The target is a phage-related protein from Pseudomonadota.

Target sequence: MRKEKPIDWRGSSFRDIKDDSIFTPNARKEAGFQLNRIQAGLEPDDWKPFDVVGAGTKEIRINIGDGWFRVMYLAKFPEAVYVLHCFKKKTTATSKHDKDIAAVRYKAVIQERSK

Starting nanobody, numbered sequentially along the chain: DVQLVESGGGLVQPGGSLRLSCVASGFPLDLWLTGWVRQAPGKGLEWVSDIYRSGDVDYADSVKGRFAISRDNAKNTLYLQMNRLKPEDTAVYYCARHSVNLFDYSDLGNFIAGQGTQVTVSS

This is the structural model for those sequences.
């Protein structure tokens, strides 16, 4: 049985990925393709673990002519793919600001699941 | 198969109210990001409101304070309570489940949506 996992967009992550000032249309289309793979139980084409945000967190890496874009997500639980934070990188390292945003949202997911 | 069916539209005078319903089948409504979009005559699609899996809600500025989105998980039904209706609210209203394939509100093909229900606000 294959069922497409729903996506649980945390905080402003859905607004951010739709915002052209954050994600270019090409980056958004690529993010959608990779998220669709994750919904089907696959890994994205280019990703890295990001456990500093929380255990099991992964970061989709989208490096295209329009820039470097990232989607932090958590897919280890069976009920949903949790999208924690969507952003454009300004430097080669993910900023503390972006890590902190994702970490707060990670914690909220864990708290909701423990109820 | 996944299906959404809108109802509750009609002709109403300015200042009036309507409650739209959207019955979903083929998926549990409360597990997906869902909402309402509308299309005025000769215009593109306009986002109206979303309800998140968490139950959090969001509204377009043009309807904030007048419209209220809700859902009844037992009936797998999404609602839009529309109050203090204005002529500019005249549109076909669609219930929609968001898709990651395309993130473009200008095309219904970017959503799983129903047939729509007509709301006309006129004296």
């Amino acid at each position: 049985m294959r069922k497409e996992k729903p996506i649980d967009w945390r905080g402003s992550s859905f607004r951010d990925i739709k915002d052209d000032s954050i994600f270019t249309p090409n980056a958004r289309k690529e993010a959608g393709f990779q998220l669709n793979r994750i919904q089907a139980g696959l890994e994205p084409d280019d990703w890295k673990p990001f456990d500093v945000v929380g255990a099991g967190t992964k970061e989709i890496r989208i490096n295209i002519g329009d820039g470097w874009f990232r989607v932090m997500y958590l897919a280890k639980f069976p009920e949903a793919v949790y999208v924690l934070h969507c952003f454009k990188k300004k430097t080669t390292a993910t900023s503390k600001h972006d890590k902190d945003i994702a970490a707060v949202r990670y914690k909220a997911v864990i708290q909701e699941r423990s109820k | 198969d996944v299906q959404l069916v809108e109802s509750g539209g009609g002709l109403v005078q300015p200042g009036g109210s309507l409650r739209l319903s959207c019955v979903a089948s083929g998926f549990p409504l409360d597990l997906w990001l869902t909402g309402w979009v509308r299309q005025a005559p000769g215009k593109g699609l306009e986002w109206v409101s979303d309800i998140y899996r968490s139950g959090d809600v969001d509204y377009a500025d043009s309807v904030k304070g007048r419209f209220a989105i809700s859902r009844d998980n037992a009936k797998n039904t999404l609602y839009l309570q529309m109050n203090r209706l204005k002529p500019e609210d005249t549109a076909v209203y669609y219930c929609a489940r968001h898709s990651v394939n395309l993130f473009d509100y200008s095309d219904l093909g970017n959503f799983i949506a129903g047939q729509g229900t007509q709301v006309t606000v006129s004296s």

The structures here are computed, and every binding effect is a prediction drawn from them rather than a measurement.

Does the V57T, F103L and Y105N variant enhance affinity, reduce it or leave it alone? The binder's V57 has no steady contact. Its F103 rests against target W9, F14, I17, R28 and G32, and its Y105 lies against target K18 and hydrogen-bonds to it.

Prediction: About neutral, so the starting design stays. L103 only grazes target K29, N105 meets target P25, and binder V100 loses target G32. The contacts don't explain why giving up so much costs so little.

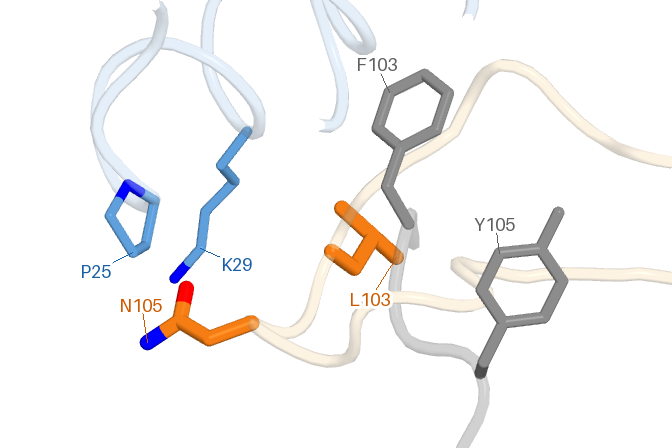
F103L and Y105N near target P25 and K29, with the old binder laid onto the new pose (old side chains gray, new ones orange, target residues blue). Only one of the repeated predictions is pictured each time, with dashes for its possible hydrogen bonds; some don't hold up in repeat predictions, and the text doesn't count them.

How do R53A and F103L affect binding? The binder's R53 forms a salt bridge with target D8, and its F103 covers the patch around target W9, F14 and I17.

Prediction: Favourably, and both mutations are carried forward. A53 just brushes target D8, and L103 has no steady partner. Lost contacts offer no clear reason for a gain, though in this design the neighbouring binder L102 sits against target I17 and R28.

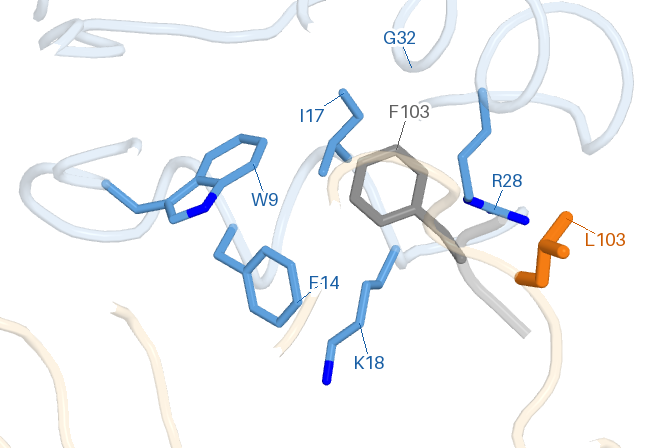
F103L with target W9, F14, I17, K18, R28 and G32.

Does a variant with L31V, W32V and D50W bind more tightly than the best design so far? Binder L31 touches target P6, W32 lies along target E4, K5 and P6, and D50 skims target F14 and K18.

Prediction: No, binding is weaker, and the mutations are dropped. V31 keeps target P6 and W50 reaches target F14, but V32 only grazes target I7. The pose shifts, and despite some new contacts, binder R97 loses its salt bridge to target E4 and binder L102 leaves target I17 and R28. Valine may be too small to replace tryptophan's broad face.

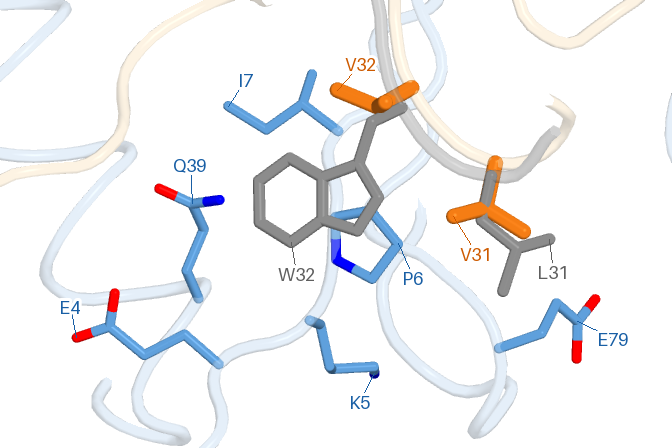
W32V and L31V with target E4, K5, P6, I7, Q39 and E79.

Tighter or looser after L33V and Y105V? Binder L33 nestles against target W9 and F14, while Y105 hydrogen-bonds to target K18.

Prediction: Much looser, so neither is kept. The variant cannot be placed reliably on the target. A shorter side chain at 33 may leave the two aromatic rings poorly covered, though the lost tyrosine could also matter.

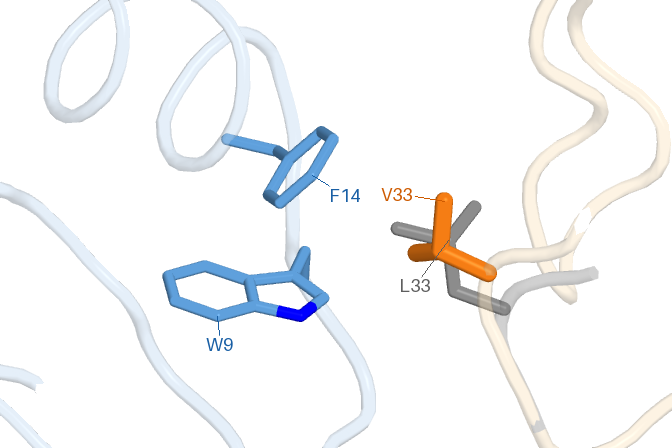
L33V beside target W9 and F14.

Is the D50S, L102I and Y105A variant a stronger binder than the best design so far? Binder D50 lightly touches target F14 and K18, L102 leans on target I17 and R28, and Y105 holds target K18.

Prediction: No, far weaker, and it is discarded. No dependable pose emerges. Alanine cannot make tyrosine's hydrogen bond, but the Y105N variant lost that bond at no evident cost, so it is unlikely to be the whole explanation.

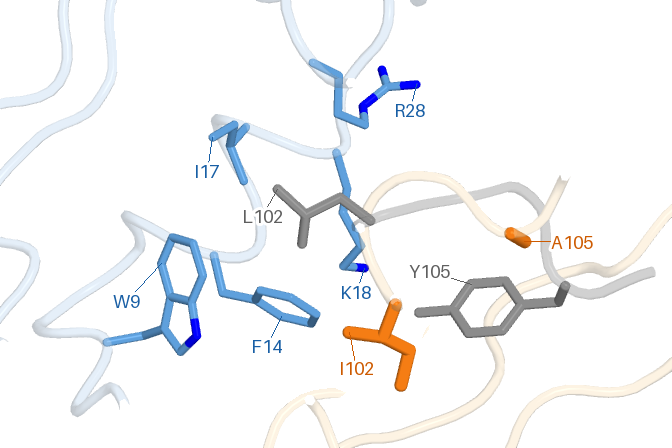
L102I and Y105A with target W9, F14, I17, K18 and R28.

In what direction, if any, do D58N and L102R move binding? Binder D58 makes a salt bridge to target R15, and L102 contacts target I17 and R28.

Prediction: Sharply downward, and both are dropped. There is no trustworthy pose, but charge is a plausible cause: the variant removes an acid facing one target arginine and adds a positive charge beside another.

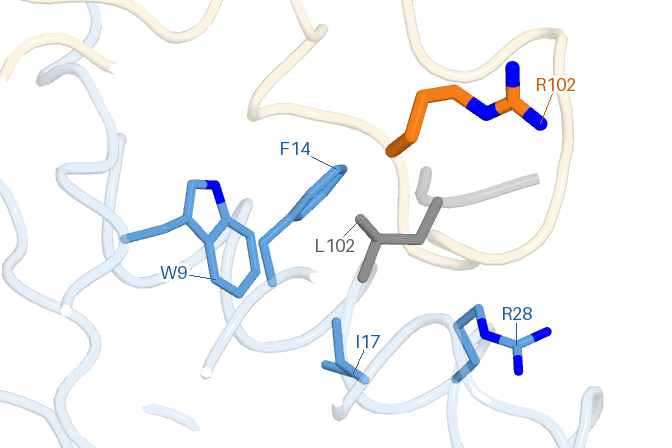
L102R laid onto the earlier design's pose, with target W9, F14, I17 and R28.

Are Y52L and D58T together affinity-enhancing, affinity-reducing or neutral? Binder Y52 presses against target W9 and F14, and D58 pairs with target R15.

Prediction: Affinity-reducing, so neither stays. L52 still touches both rings, and T58 meets target F14. In a shifted pose, binder D50 gains a salt bridge to target K18, while binder L33, H98 and V100 lose target W9, F14 and I7, respectively. The new contacts apparently cannot make up for this packing and the missing bridge to R15.

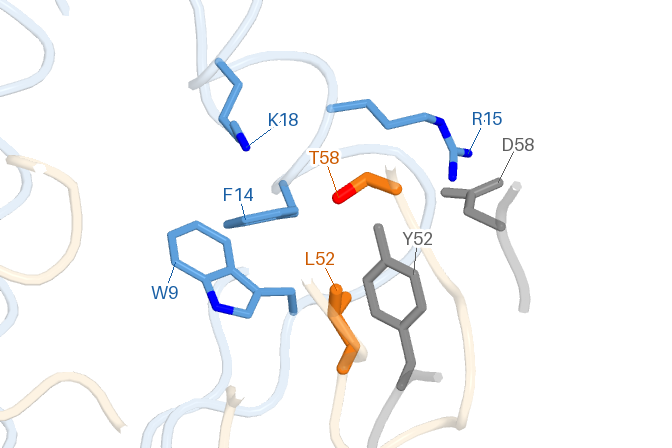
Y52L and D58T with target W9, F14, R15 and K18.

What is the effect of L31W and D50H on binding? Binder L31 sits against target P6, and D50 is at the fringe of target F14 and K18.

Prediction: Very unfavourable, and the pair is set aside. The binder finds no convincing position. Both replacements add bulk, so crowding is possible, and histidine also removes a negative charge near target K18.

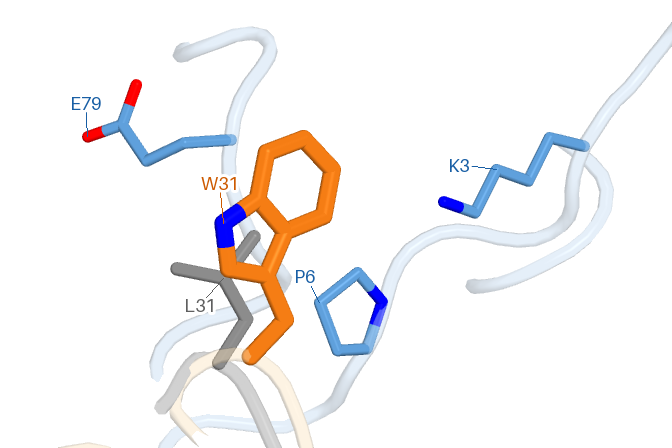
L31W with target K3, P6 and E79.

Do L33V and Y52R give tighter binding than the best design so far? Both original binder residues contact target W9 and F14.

Prediction: No, binding is weaker, and neither is retained. V33 and R52 keep target F14 but lose W9, and R52 comes close to the positive target R15. Binder L103 takes over target I17 and R28 from L102, and target K18 trades its hydrogen bond with binder Y105 for a salt bridge with D50. Poorer aromatic coverage and charge repulsion probably both contribute.

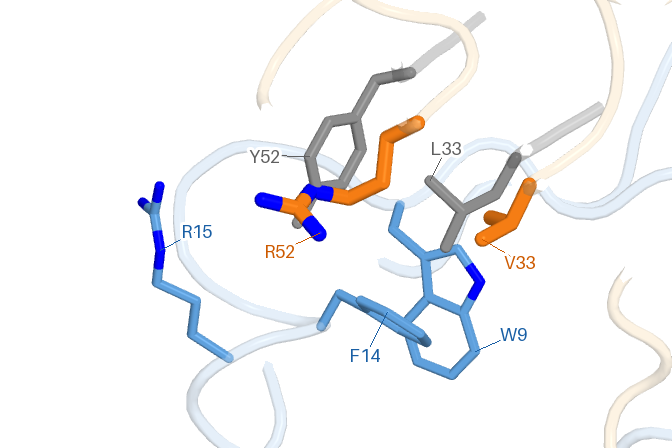
Y52R and L33V with target W9, F14 and R15.

Is binding tighter or looser with W32V and A53L? Binder W32 spans target E4, K5 and P6, while A53 hardly reaches target D8.

Prediction: Far looser, so both are dropped. The pose is too uncertain to read. Another setback involving W32V suggests that the large ring matters, although leucine may also be a poor neighbour for the charged target D8.

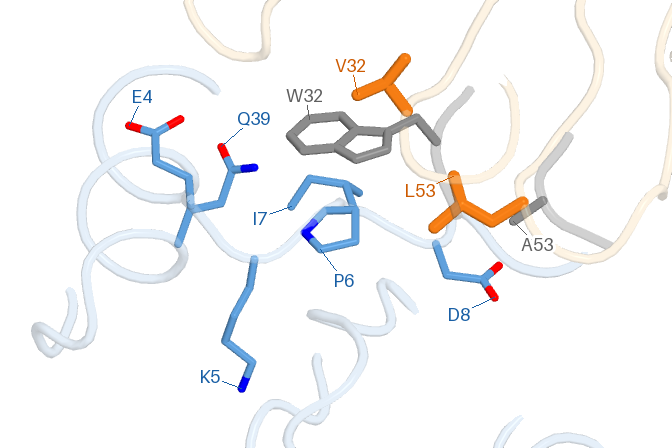
W32V and A53L with target E4, K5, P6, I7, D8 and Q39.

Do Y52W and H98M make a stronger binder than the best design so far? Binder Y52 contacts target W9 and F14, and binder H98 also touches F14.

Prediction: No, a much weaker one, which is not kept. No reliable complex forms in the model. Tryptophan preserves aromatic character but may be too large at 52, and its effect cannot be separated from that of H98M.

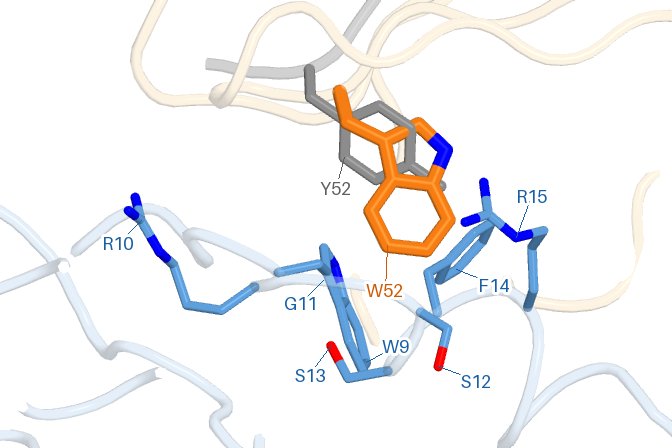
Y52W with the target stretch from W9 to R15.

Which way, if at all, do V57I and S106L move binding? Neither original binder residue has a lasting contact with the target.

Prediction: Upward, and both are carried forward. I57 and L106 make no steady contact either, so any benefit is presumably indirect, perhaps through loop shape. In this design binder L103, rather than L102, lies against target I17 and R28.

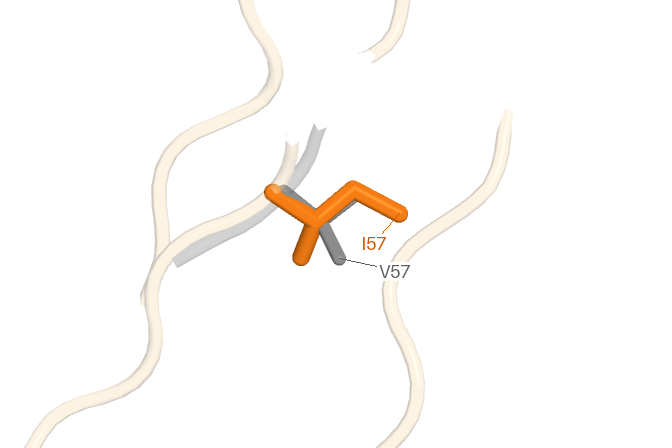
V57I, with no target residue close enough to draw.

Do W32I and L103W enhance affinity, reduce it or make no difference? Binder W32 runs along target E4, K5 and P6, and L103 rests on target I17 and R28.

Prediction: They reduce it greatly and are discarded. The model settles on no clear pose. Isoleucine, like valine, lacks the flat surface that position 32 seems to need, and tryptophan may fit poorly at 103.

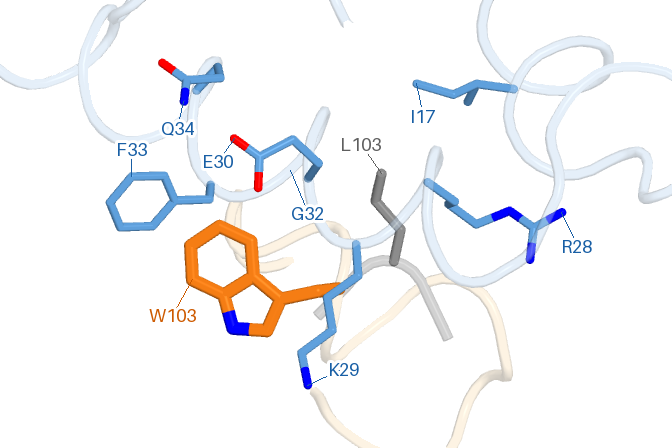
L103W laid onto the earlier design's pose, with target residues including I17, R28, K29 and G32.

How does binding respond to L31A and L102S? Binder L31 touches target P6, while L102 now has no steady partner.

Prediction: Favourably, and both join the best design so far. A31 lightly brushes target P6 and I7, S102 makes no lasting contact, and binder L103 extends to target F14 and K18. Trimming the two leucines may let the binder settle more closely onto that patch.

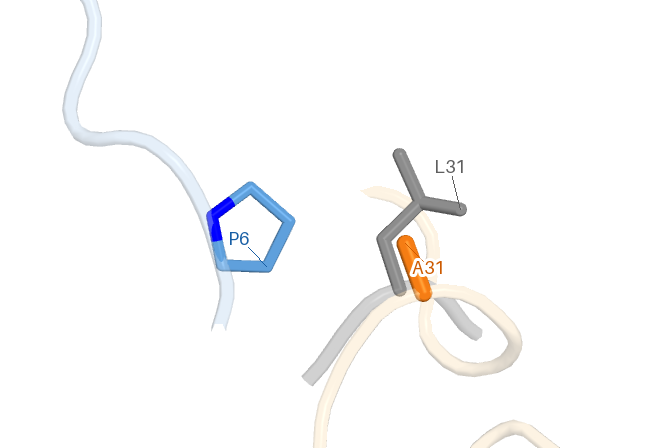
L31A beside target P6.

Does the Y52F, D104V and N110S variant bind more tightly than the best design so far? Binder Y52 meets target W9 and F14, D104 touches target K29, and N110 has no steady contact.

Prediction: Yes, more tightly, and all three are kept. F52 holds both target rings without a hydroxyl, V104 contacts target R28 as well as K29, and S110 stays unengaged. Binder L33 loses target W9, and H98 loses target F14. Valine may suit the hydrocarbon stems of arginine and lysine, but no single mutation can take the credit.

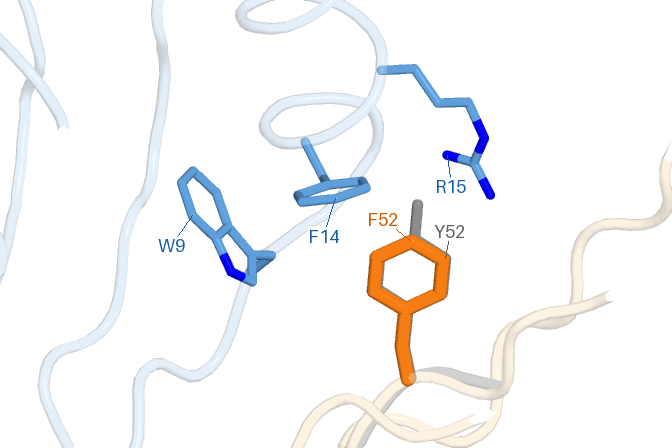
Y52F with target W9, F14 and R15.

Tighter or looser after D50E and D56N? Binder D50 only grazes target F14, and D56 skims target G11 and R15.

Prediction: Much looser, so neither is kept. E50 still just reaches target F14, N56 has no steady contact, and binder H98 regains target F14. These small differences don't explain so large a drop.

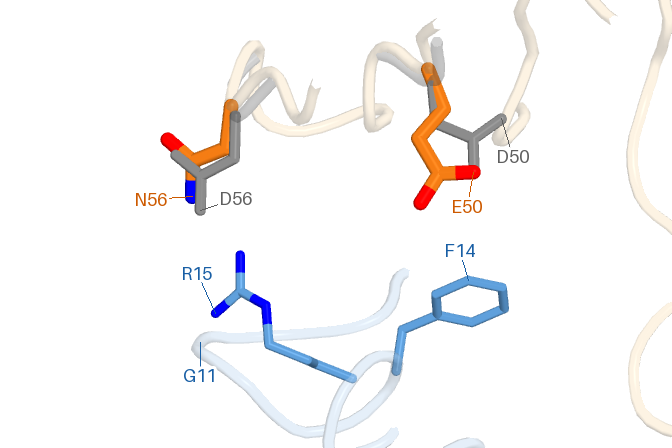
D50E and D56N with target G11, F14 and R15.

Is the F52V and S102Q variant stronger than the best design so far? Binder F52 lies against target W9 and F14, and S102 now has a backbone hydrogen bond with target K18.

Prediction: No, far weaker, and it is dropped. V52 still touches both rings, but Q102 loses the hydrogen bond, and binder A31, W32 and V104 lose target P6, K5 and R28, respectively. New salt bridges from binder D50 and D58 to target K18 do not compensate. Valine probably offers the rings too little surface, and glutamine may unsettle its loop.

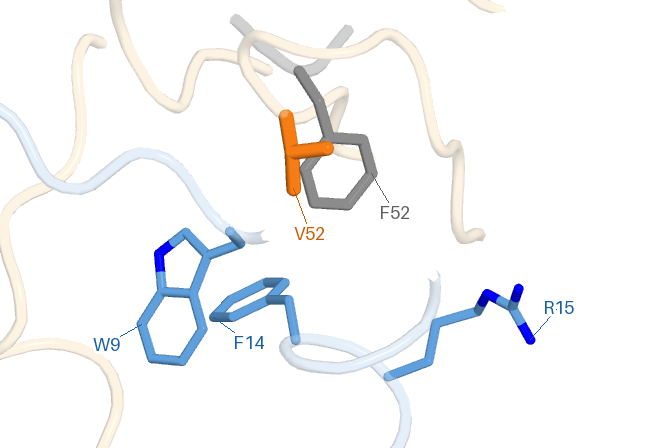
F52V with target W9, F14 and R15.

The best design overall carries L31A, Y52F, R53A, V57I, L102S, F103L, D104V, S106L and N110S. It is predicted to bind far better than the starting nanobody, with a confidently modelled interface.

Final sequence: DVQLVESGGGLVQPGGSLRLSCVASGFPLDAWLTGWVRQAPGKGLEWVSDIFASGDIDYADSVKGRFAISRDNAKNTLYLQMNRLKPEDTAVYYCARHSVNSLVYLDLGSFIAGQGTQVTVSS

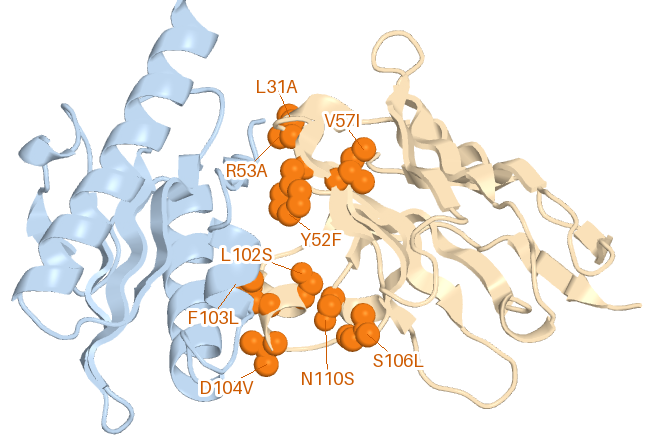
The whole final complex, with the target pale blue, the binder pale orange and side chains that differ from the start as orange spheres.

So what does this target want? The predictions favour well-fitted hydrophobic cover for target W9, F14 and I17, supplied by binder L33, F52 and L103. That means leucines at 33 and 103 and a single aromatic ring at 52. Around this core, they favour tryptophan at binder 32 along target E4 to P6, and aspartate at binder 58 opposite target R15. Binder V100 meets target G32 and N36, and V104 meets target R28 and K29. Small residues suit binder 31, beside target P6, and 102, with its backbone hydrogen bond to target K18.

The predictions argue against shrinking binder 32 or 33, putting tryptophan at 31, 52 or 103, and placing arginine near target R15 or R28. Every variant that replaces binder D50 or D58 also fares worse, even though D50 makes little contact. Because the mutations always come in groups, each of these preferences is an inference from the pattern across variants.